# Reshaping a minibinder's interface with a bacterial kinase-like protein

The target is a bacterial kinase-like protein, or possibly one domain of it: MQAVIFMGLQASGKSSFYKERFFATHVRISLDLLRTRNRERRLMAMCLETQQPFVIDNTNPTRDERAKYIDAAKSANFSVVGYYFRSKTDECMARNQQRSEPVPDIGILSTARKLELPAFGEGFDTLKYVRLTQAGFVVEEWNHEI

The starting design is a 75-residue minibinder: FKPIENRGPIFQFLYHTLNVAAATGKYDAELMKLLLELAKYFVANAAEEDKPFLRALRRKARRLHEQRAREEAAQ

Structure prediction before any mutation:
Amino acid sequence: MQAVIFMGLQASGKSSFYKERFFATHVRISLDLLRTRNRERRLMAMCLETQQPFVIDNTNPTRDERAKYIDAAKSANFSVVGYYFRSKTDECMARNQQRSEPVPDIGILSTARKLELPAFGEGFDTLKYVRLTQAGFVVEEWNHEI
Amino acid sequence: FKPIENRGPIFQFLYHTLNVAAATGKYDAELMKLLLELAKYFVANAAEEDKPFLRALRRKARRLHEQRAREEAAQ
Repeated sequence: MQAVIFMGLQASGKSSFYKERFFATHVRISLDLLRTRNRERRLMAMCLETQQPFVIDNTNPTRDERAKYIDAAKSANFSVVGYYFRSKTDECMARNQQRSEPVPDIGILSTARKLELPAFGEGFDTLKYVRLTQAGFVVEEWNHEI
Repeated sequence: FKPIENRGPIFQFLYHTLNVAAATGKYDAELMKLLLELAKYFVANAAEEDKPFLRALRRKARRLHEQRAREEAAQ
């Protein structure tokens, strides 16, 4: 069973990518939907107990924040897949302005200051890089030089 | 109606978890609220042909949530 962790700034394409690739097969676990960490933990525990694949659709900027999901998933014998979304602040802020419910730019900048590149040493079994183009999403193998 | 075993994994997840909740009382009011929110998300975003089944699951989730909430308030 698969635990998927998204990483990247607001307006980097995470929720759209979920709908395109994971909607039919994976439960979406997102603070946008759940509002609290306790509810997030409880829904994730249910997915682990029932062997239901899921996506953690948050910004997940730091390794400390990611570790809680990774550790829980690995303890339940889930494979852990990371998707890091291209997170250039100018691109994300421009895209954010086109959203129906934009977030304040300061929120994007604050997340950007915290954002740490992922590493396999965190416990990911697979790492991918995602960028949104005019032709859609492009998914590549993770390369630490990006 | 299509049998549940012929529907996608998400439909099976919602269907079976709601049935467990109804039969056993396993999940408290807060967890039933989470399943209701999940069902609302899928109703809003699914293909039109799937919405009637998902609306039925949303209704079941709402009823179970309300039932659990009343039971907990009475304790």

The site on the target has a charged end and a more hydrophobic end. At the first, a helix displays the positively charged R39 and R42 beside the nonpolar L43 and M46. At the second, Y18 and a stretch of loop and strand from F23 to R28 offer aromatic and aliphatic surfaces, with L33 nearby. The binder lays its second helix across both ends, while its first helix and the connecting loop add further contacts.

Each round makes one mutation in the incumbent, the best design so far, and compares the two. All structures and effects are computer predictions, with nothing measured in a lab.

## Round 1: L31D

With L31D, in the binder's second helix, the modelled interface improves greatly. The leucine rests against target R42 and M46. Aspartate keeps the M46 contact and forms a salt bridge with R42, while binder F13 gains contact with target L43 and C47. A short polar side chain probably suits the arginine's charged tip better than a hydrocarbon does. L31D is carried forward.

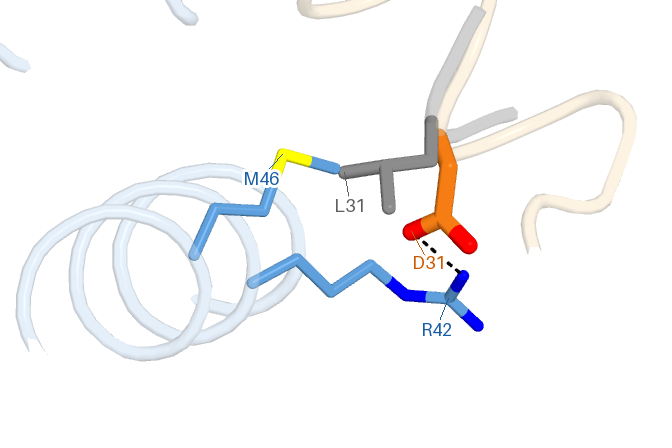
L31D beside target R42 and M46, with the old side chain in gray, the new one in orange and target residues in blue. In every panel, a dashed line is a polar contact in that particular model; some don't hold up in repeat predictions, and the text doesn't count them.

## Round 2: I10F

I10F, in the first helix, is predicted to destabilize the complex. Isoleucine fits along target A24, T25, H26 and V27, whereas phenylalanine only grazes the area. The rigid ring seems unable to follow this loop as a compact, branched side chain does. The incumbent keeps I10.

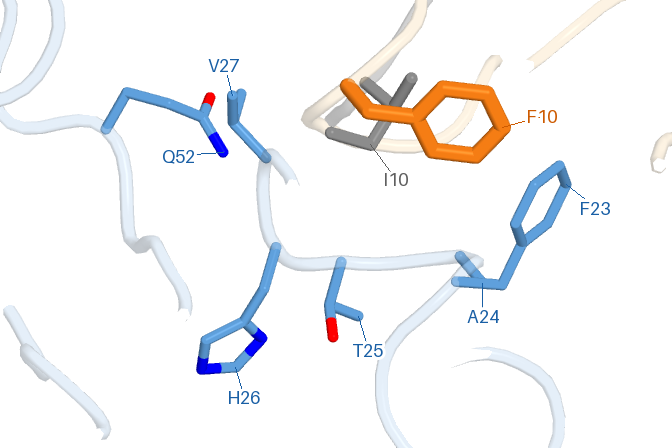
I10F with target F23 through V27 and Q52.

## Round 3: D31W

The modelled interface deteriorates sharply with D31W. Tryptophan lies against target R42 and M46, much as leucine does in the starting design, but the salt bridge is gone. Binder P9 and F13 also lose contacts, suggesting that the bulky ring disturbs the seating of the first helix. D31 stays.

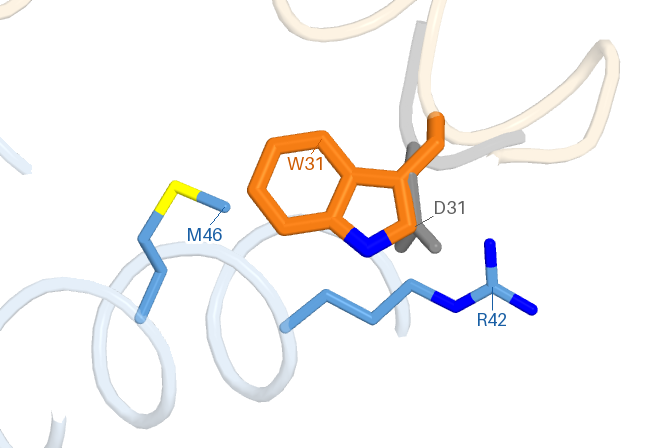
D31W with target R42 and M46.

## Round 4: E30Q

E30Q, near the start of the second helix, is predicted to destabilize the complex. Glutamate touches target R39 and R42 and forms a salt bridge with R39. Glutamine, similar in size but neutral, keeps the R42 contact and trades R39 for a hydrogen bond to target N38. This exchange alone does not establish that charge is what matters. The incumbent is unchanged.

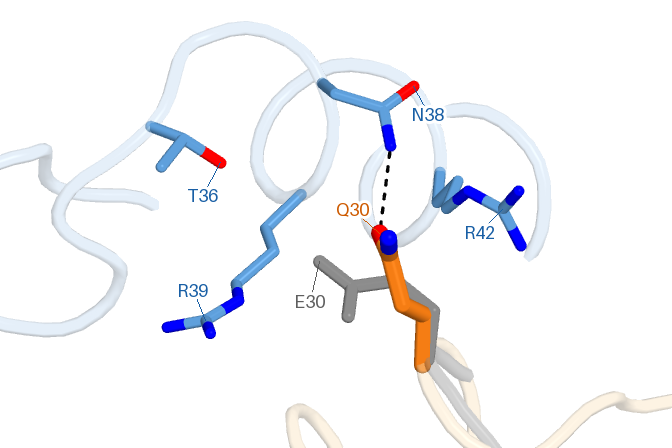
E30Q among target T36, N38, R39 and R42.

## Round 5: E30A

With E30A at the same position, the modelled interface deteriorates. Alanine loses target R39 and scarcely reaches R42. Elsewhere, binder F13 parts from target L43 and C47, and binder L34 from target M46. A methyl group may be too short to support this edge of the interface, and E30 is retained.

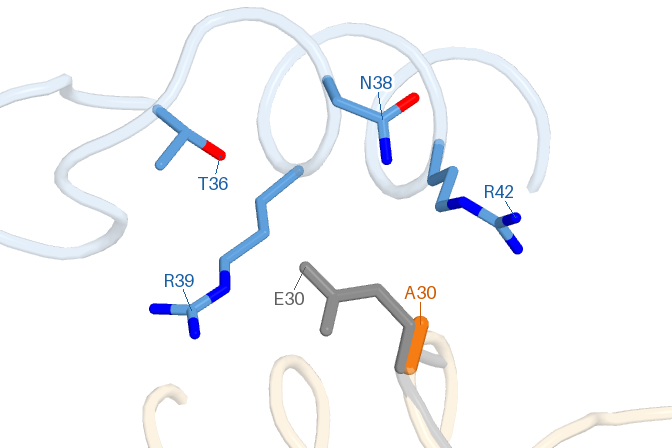
E30A among target T36, N38, R39 and R42.

## Round 6: L34K

L34K, in the binder's second helix, is predicted to destabilize the complex severely. The leucine nestles among target R39, R42, L43 and M46. The lysine variant cannot be placed reliably, so its contacts are unknown. Plausibly, a positive charge is unwelcome between arginines and nonpolar side chains. The mutation is dropped.

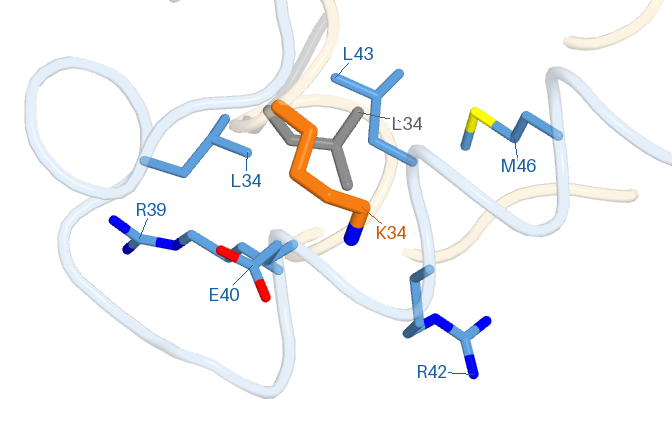
Binder L34K with target R39, R42, L43 and M46 among the residues shown.

## Round 7: E37I

The modelled interface improves with E37I, one turn further along the helix. Glutamate makes only glancing contact with target L33, while isoleucine settles against both L33 and R39. Arginine has a hydrocarbon stem as well as a charged tip, so it can accommodate a nonpolar neighbor. The new packing appears to outweigh contacts lost by binder F13 and E30. E37I joins L31D in the incumbent.

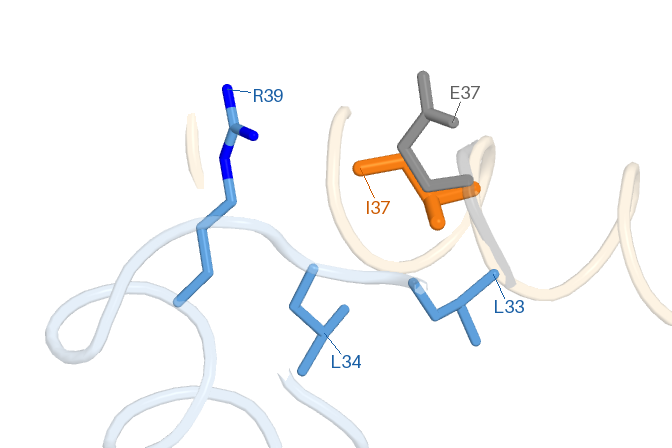
E37I with target L33, L34 and R39.

## Round 8: F42W

F42W, late in the second helix, leaves the modelled interface about as good as before. Both rings lie against target F23, and tryptophan also reaches V27. Meanwhile, binder I10 gives up target V27 and picks up F23, so the larger ring seems mainly to redistribute contacts. The incumbent keeps F42.

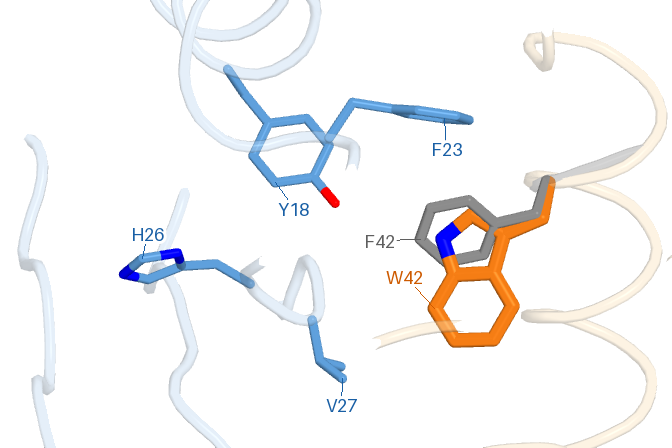
F42W with target Y18, F23, H26 and V27.

## Round 9: L35I

L35I, in the middle of the second helix, is predicted to be roughly neutral. Leucine and isoleucine both contact target M46. They have the same nonpolar bulk, and the flexible methionine apparently accepts either branching pattern. L35 remains.

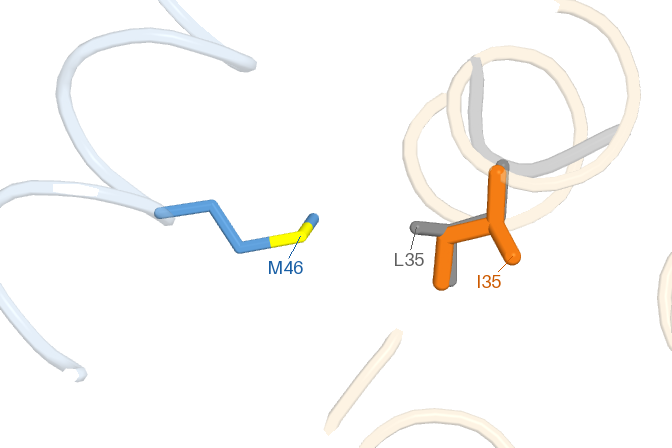
L35I beside target M46.

## Round 10: D31P

With D31P, the modelled interface deteriorates drastically. Aspartate pairs with target R42 and touches M46, but the proline variant yields no dependable arrangement to inspect. Proline offers arginine no polar side chain and lacks the backbone NH used in helical hydrogen bonds, and either feature could contribute. D31 is kept.

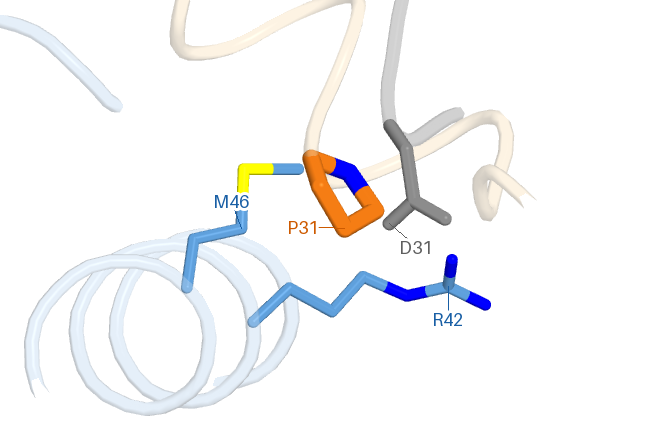
D31P overlaid on the incumbent's pose, with target R42 and M46.

## Round 11: I37R

The predicted stability of the complex holds steady with I37R. Isoleucine contacts target L33 and R39, whereas arginine lies along target L33 and L34, bringing its charge near target R35 and R39. Binder F13 and E30 regain the contacts lost in round 7. Packing may offset the repulsion, which suggests that covering target L33 matters more here than being strictly nonpolar. I37 stays.

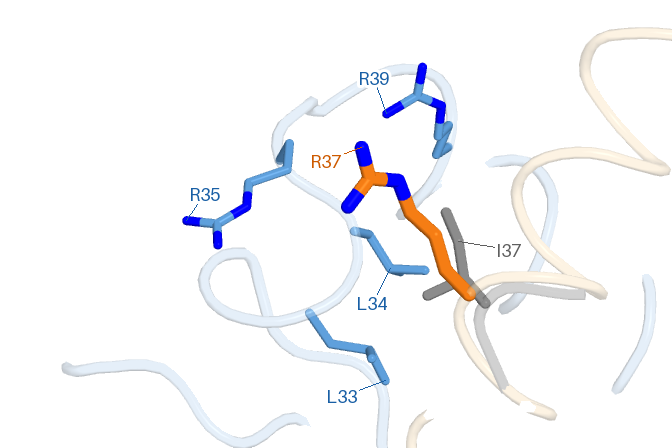
I37R with target L33, L34, R35 and R39.

## Round 12: N45E

N45E, at the end of the second helix, makes little difference to the quality of the modelled interface. Asparagine already touches target K19 and F23. Glutamate preserves this and adds a salt bridge and a backbone hydrogen bond with K19. Such pairings often gain little because the charged groups interact well with water too, which may be the case here. The incumbent retains N45.

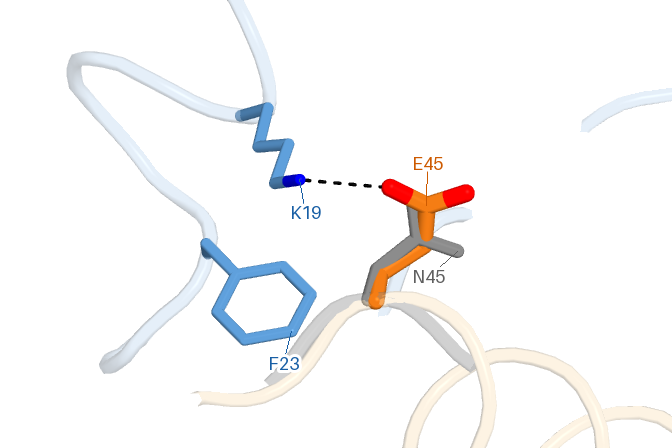
N45E with target K19 and F23.

## Round 13: Y41L

Y41L, in the second helix, is predicted to destabilize the complex strongly. Tyrosine spans target Y18, F23, R28 and L33, but leucine reaches only L33. Binder I10 and A46 also lose contacts, and binder K33 ends up near the like-charged target R39. The broad aromatic side chain seems to anchor this end of the helix in a way that a smaller aliphatic one cannot. Y41 is kept.

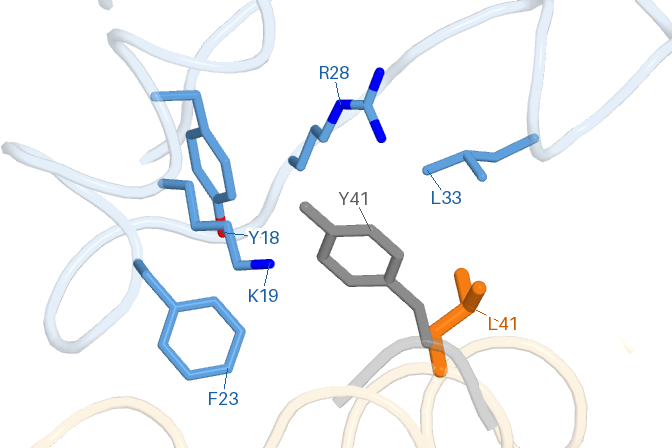
Y41L among target Y18, K19, F23, R28 and L33.

## Round 14: D28Q

D28Q, in the loop before the second helix, has essentially no predicted effect. Aspartate's salt bridge with target R42 becomes a hydrogen bond from glutamine. A neutral polar partner appears sufficient here, perhaps because binder D31 already supplies a negative charge beside that arginine. D28 remains in the incumbent.

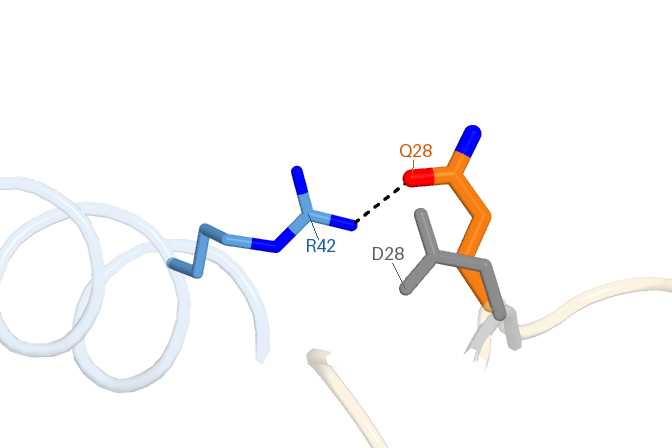
D28Q beside target R42.

## Round 15: L34V

The binder mutation L34V is predicted to stabilize the complex. Valine contacts target R39, R42 and L43 just as leucine does, so its own partners do not explain the gain. Nearby, binder I37 picks up target L34, while binder L38 loses target L43. The smaller nonpolar side chain may let the helix settle a little differently. L34V is carried forward with L31D and E37I.

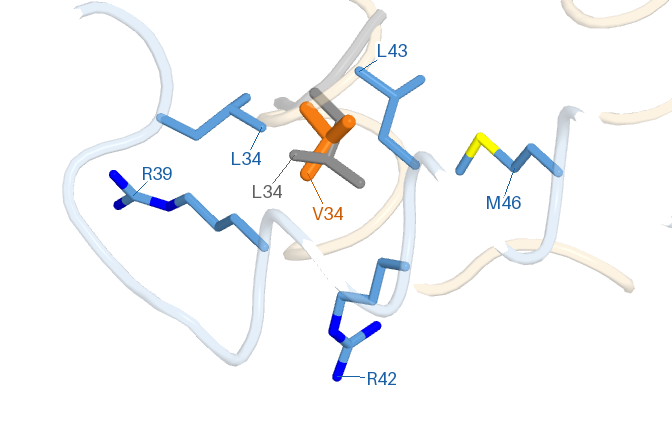
Binder L34V with target L34, R39, R42, L43 and M46.

## Round 16: E30K

With E30K, the modelled interface fares about the same. The salt bridge with target R39 disappears, and lysine lies against target R42 despite their like charges. A negative charge at binder position 30 therefore looks dispensable, at least in this incumbent. The contacts do not explain why lysine is tolerated when glutamine is not, although the binder has changed at positions 34 and 37 since that round. E30 stays.

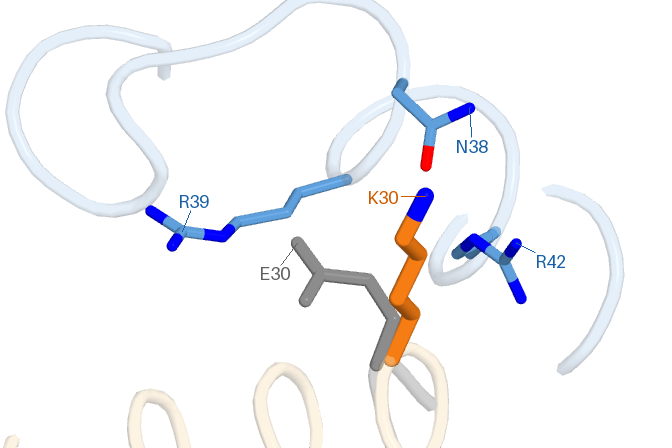
E30K with target N38, R39 and R42.

## Round 17: D31T

D31T is predicted neither to stabilize nor to destabilize the complex appreciably. Threonine keeps the contact with target M46 and replaces the R42 salt bridge with a hydrogen bond, while binder V34 loses touch with that arginine. Set beside leucine, tryptophan and proline, this suggests that position 31 needs a small polar partner for R42, with or without a charge. The incumbent keeps D31.

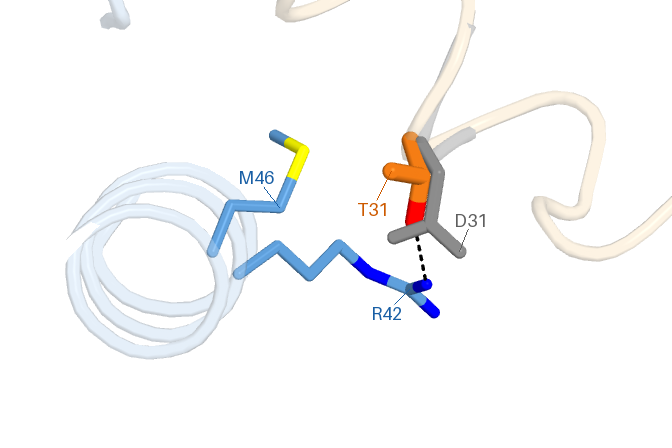
D31T with target R42 and M46.

## Round 18: L35A

The modelled interface deteriorates greatly with L35A. Leucine rests on target M46, whereas alanine makes no lasting contact with the target. The effects spread: binder P9 loses target T25, binder F13 loses target C47, and the salt bridge from binder K26 to target E49 breaks. Since isoleucine is tolerated, nonpolar bulk at this position probably helps hold the first helix and loop in place. L35 is retained.

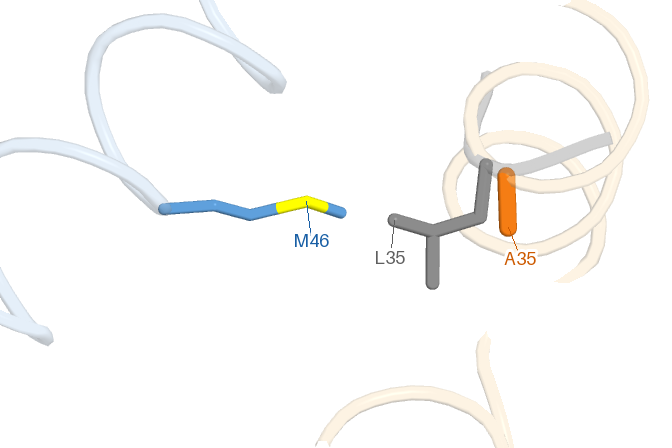
L35A beside target M46.

## The resulting design

The best design of the series carries L31D, L34V and E37I: FKPIENRGPIFQFLYHTLNVAAATGKYDAEDMKVLLILAKYFVANAAEEDKPFLRALRRKARRLHEQRAREEAAQ

Its interface is predicted with confidence and is far better in the model than that of the starting design.

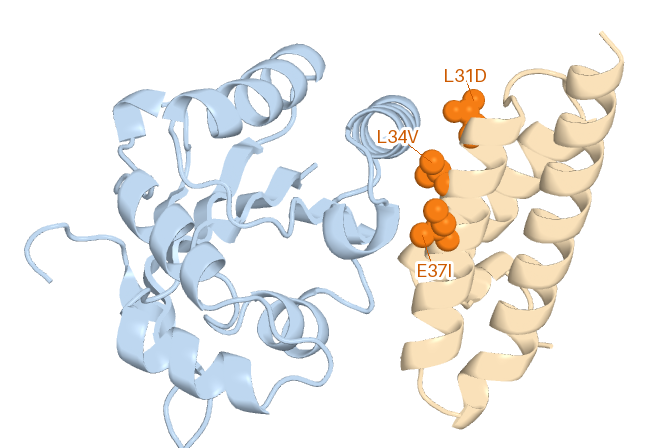
The whole complex, with the target in pale blue, the binder in pale orange and the side chains that differ from the start as orange spheres.

## What this target wants from a binder

Along the target's arginine-bearing helix, the predictions favor polar and nonpolar side chains in specific places. Binder position 31 does best with a small residue that bonds to target R42, either aspartate or threonine. Position 34 favors a compact hydrophobic residue, with valine ahead of leucine, and position 35 needs the bulk of leucine or isoleucine against target M46. At position 37, isoleucine and arginine both cover target L33 and serve about equally.

At the other end, the predictions favor keeping binder Y41 across target Y18, F23, R28 and L33, and binder I10 along target A24 to V27. Binder F13 and L38 also contact target V27, though neither is tested by mutation. There is more freedom at binder positions 28, 42 and 45, where the alternatives tried make little difference. Position 30 accepts glutamate or lysine, but fares worse with glutamine or alanine.

The predictions argue against leucine, tryptophan or proline at binder position 31, lysine at 34, glutamate at 37, phenylalanine at 10, and shrinking the side chain at 35 or 41. Overall, they favor a close fit and a well-placed polar partner for target R42 over simply adding bulk or salt bridges.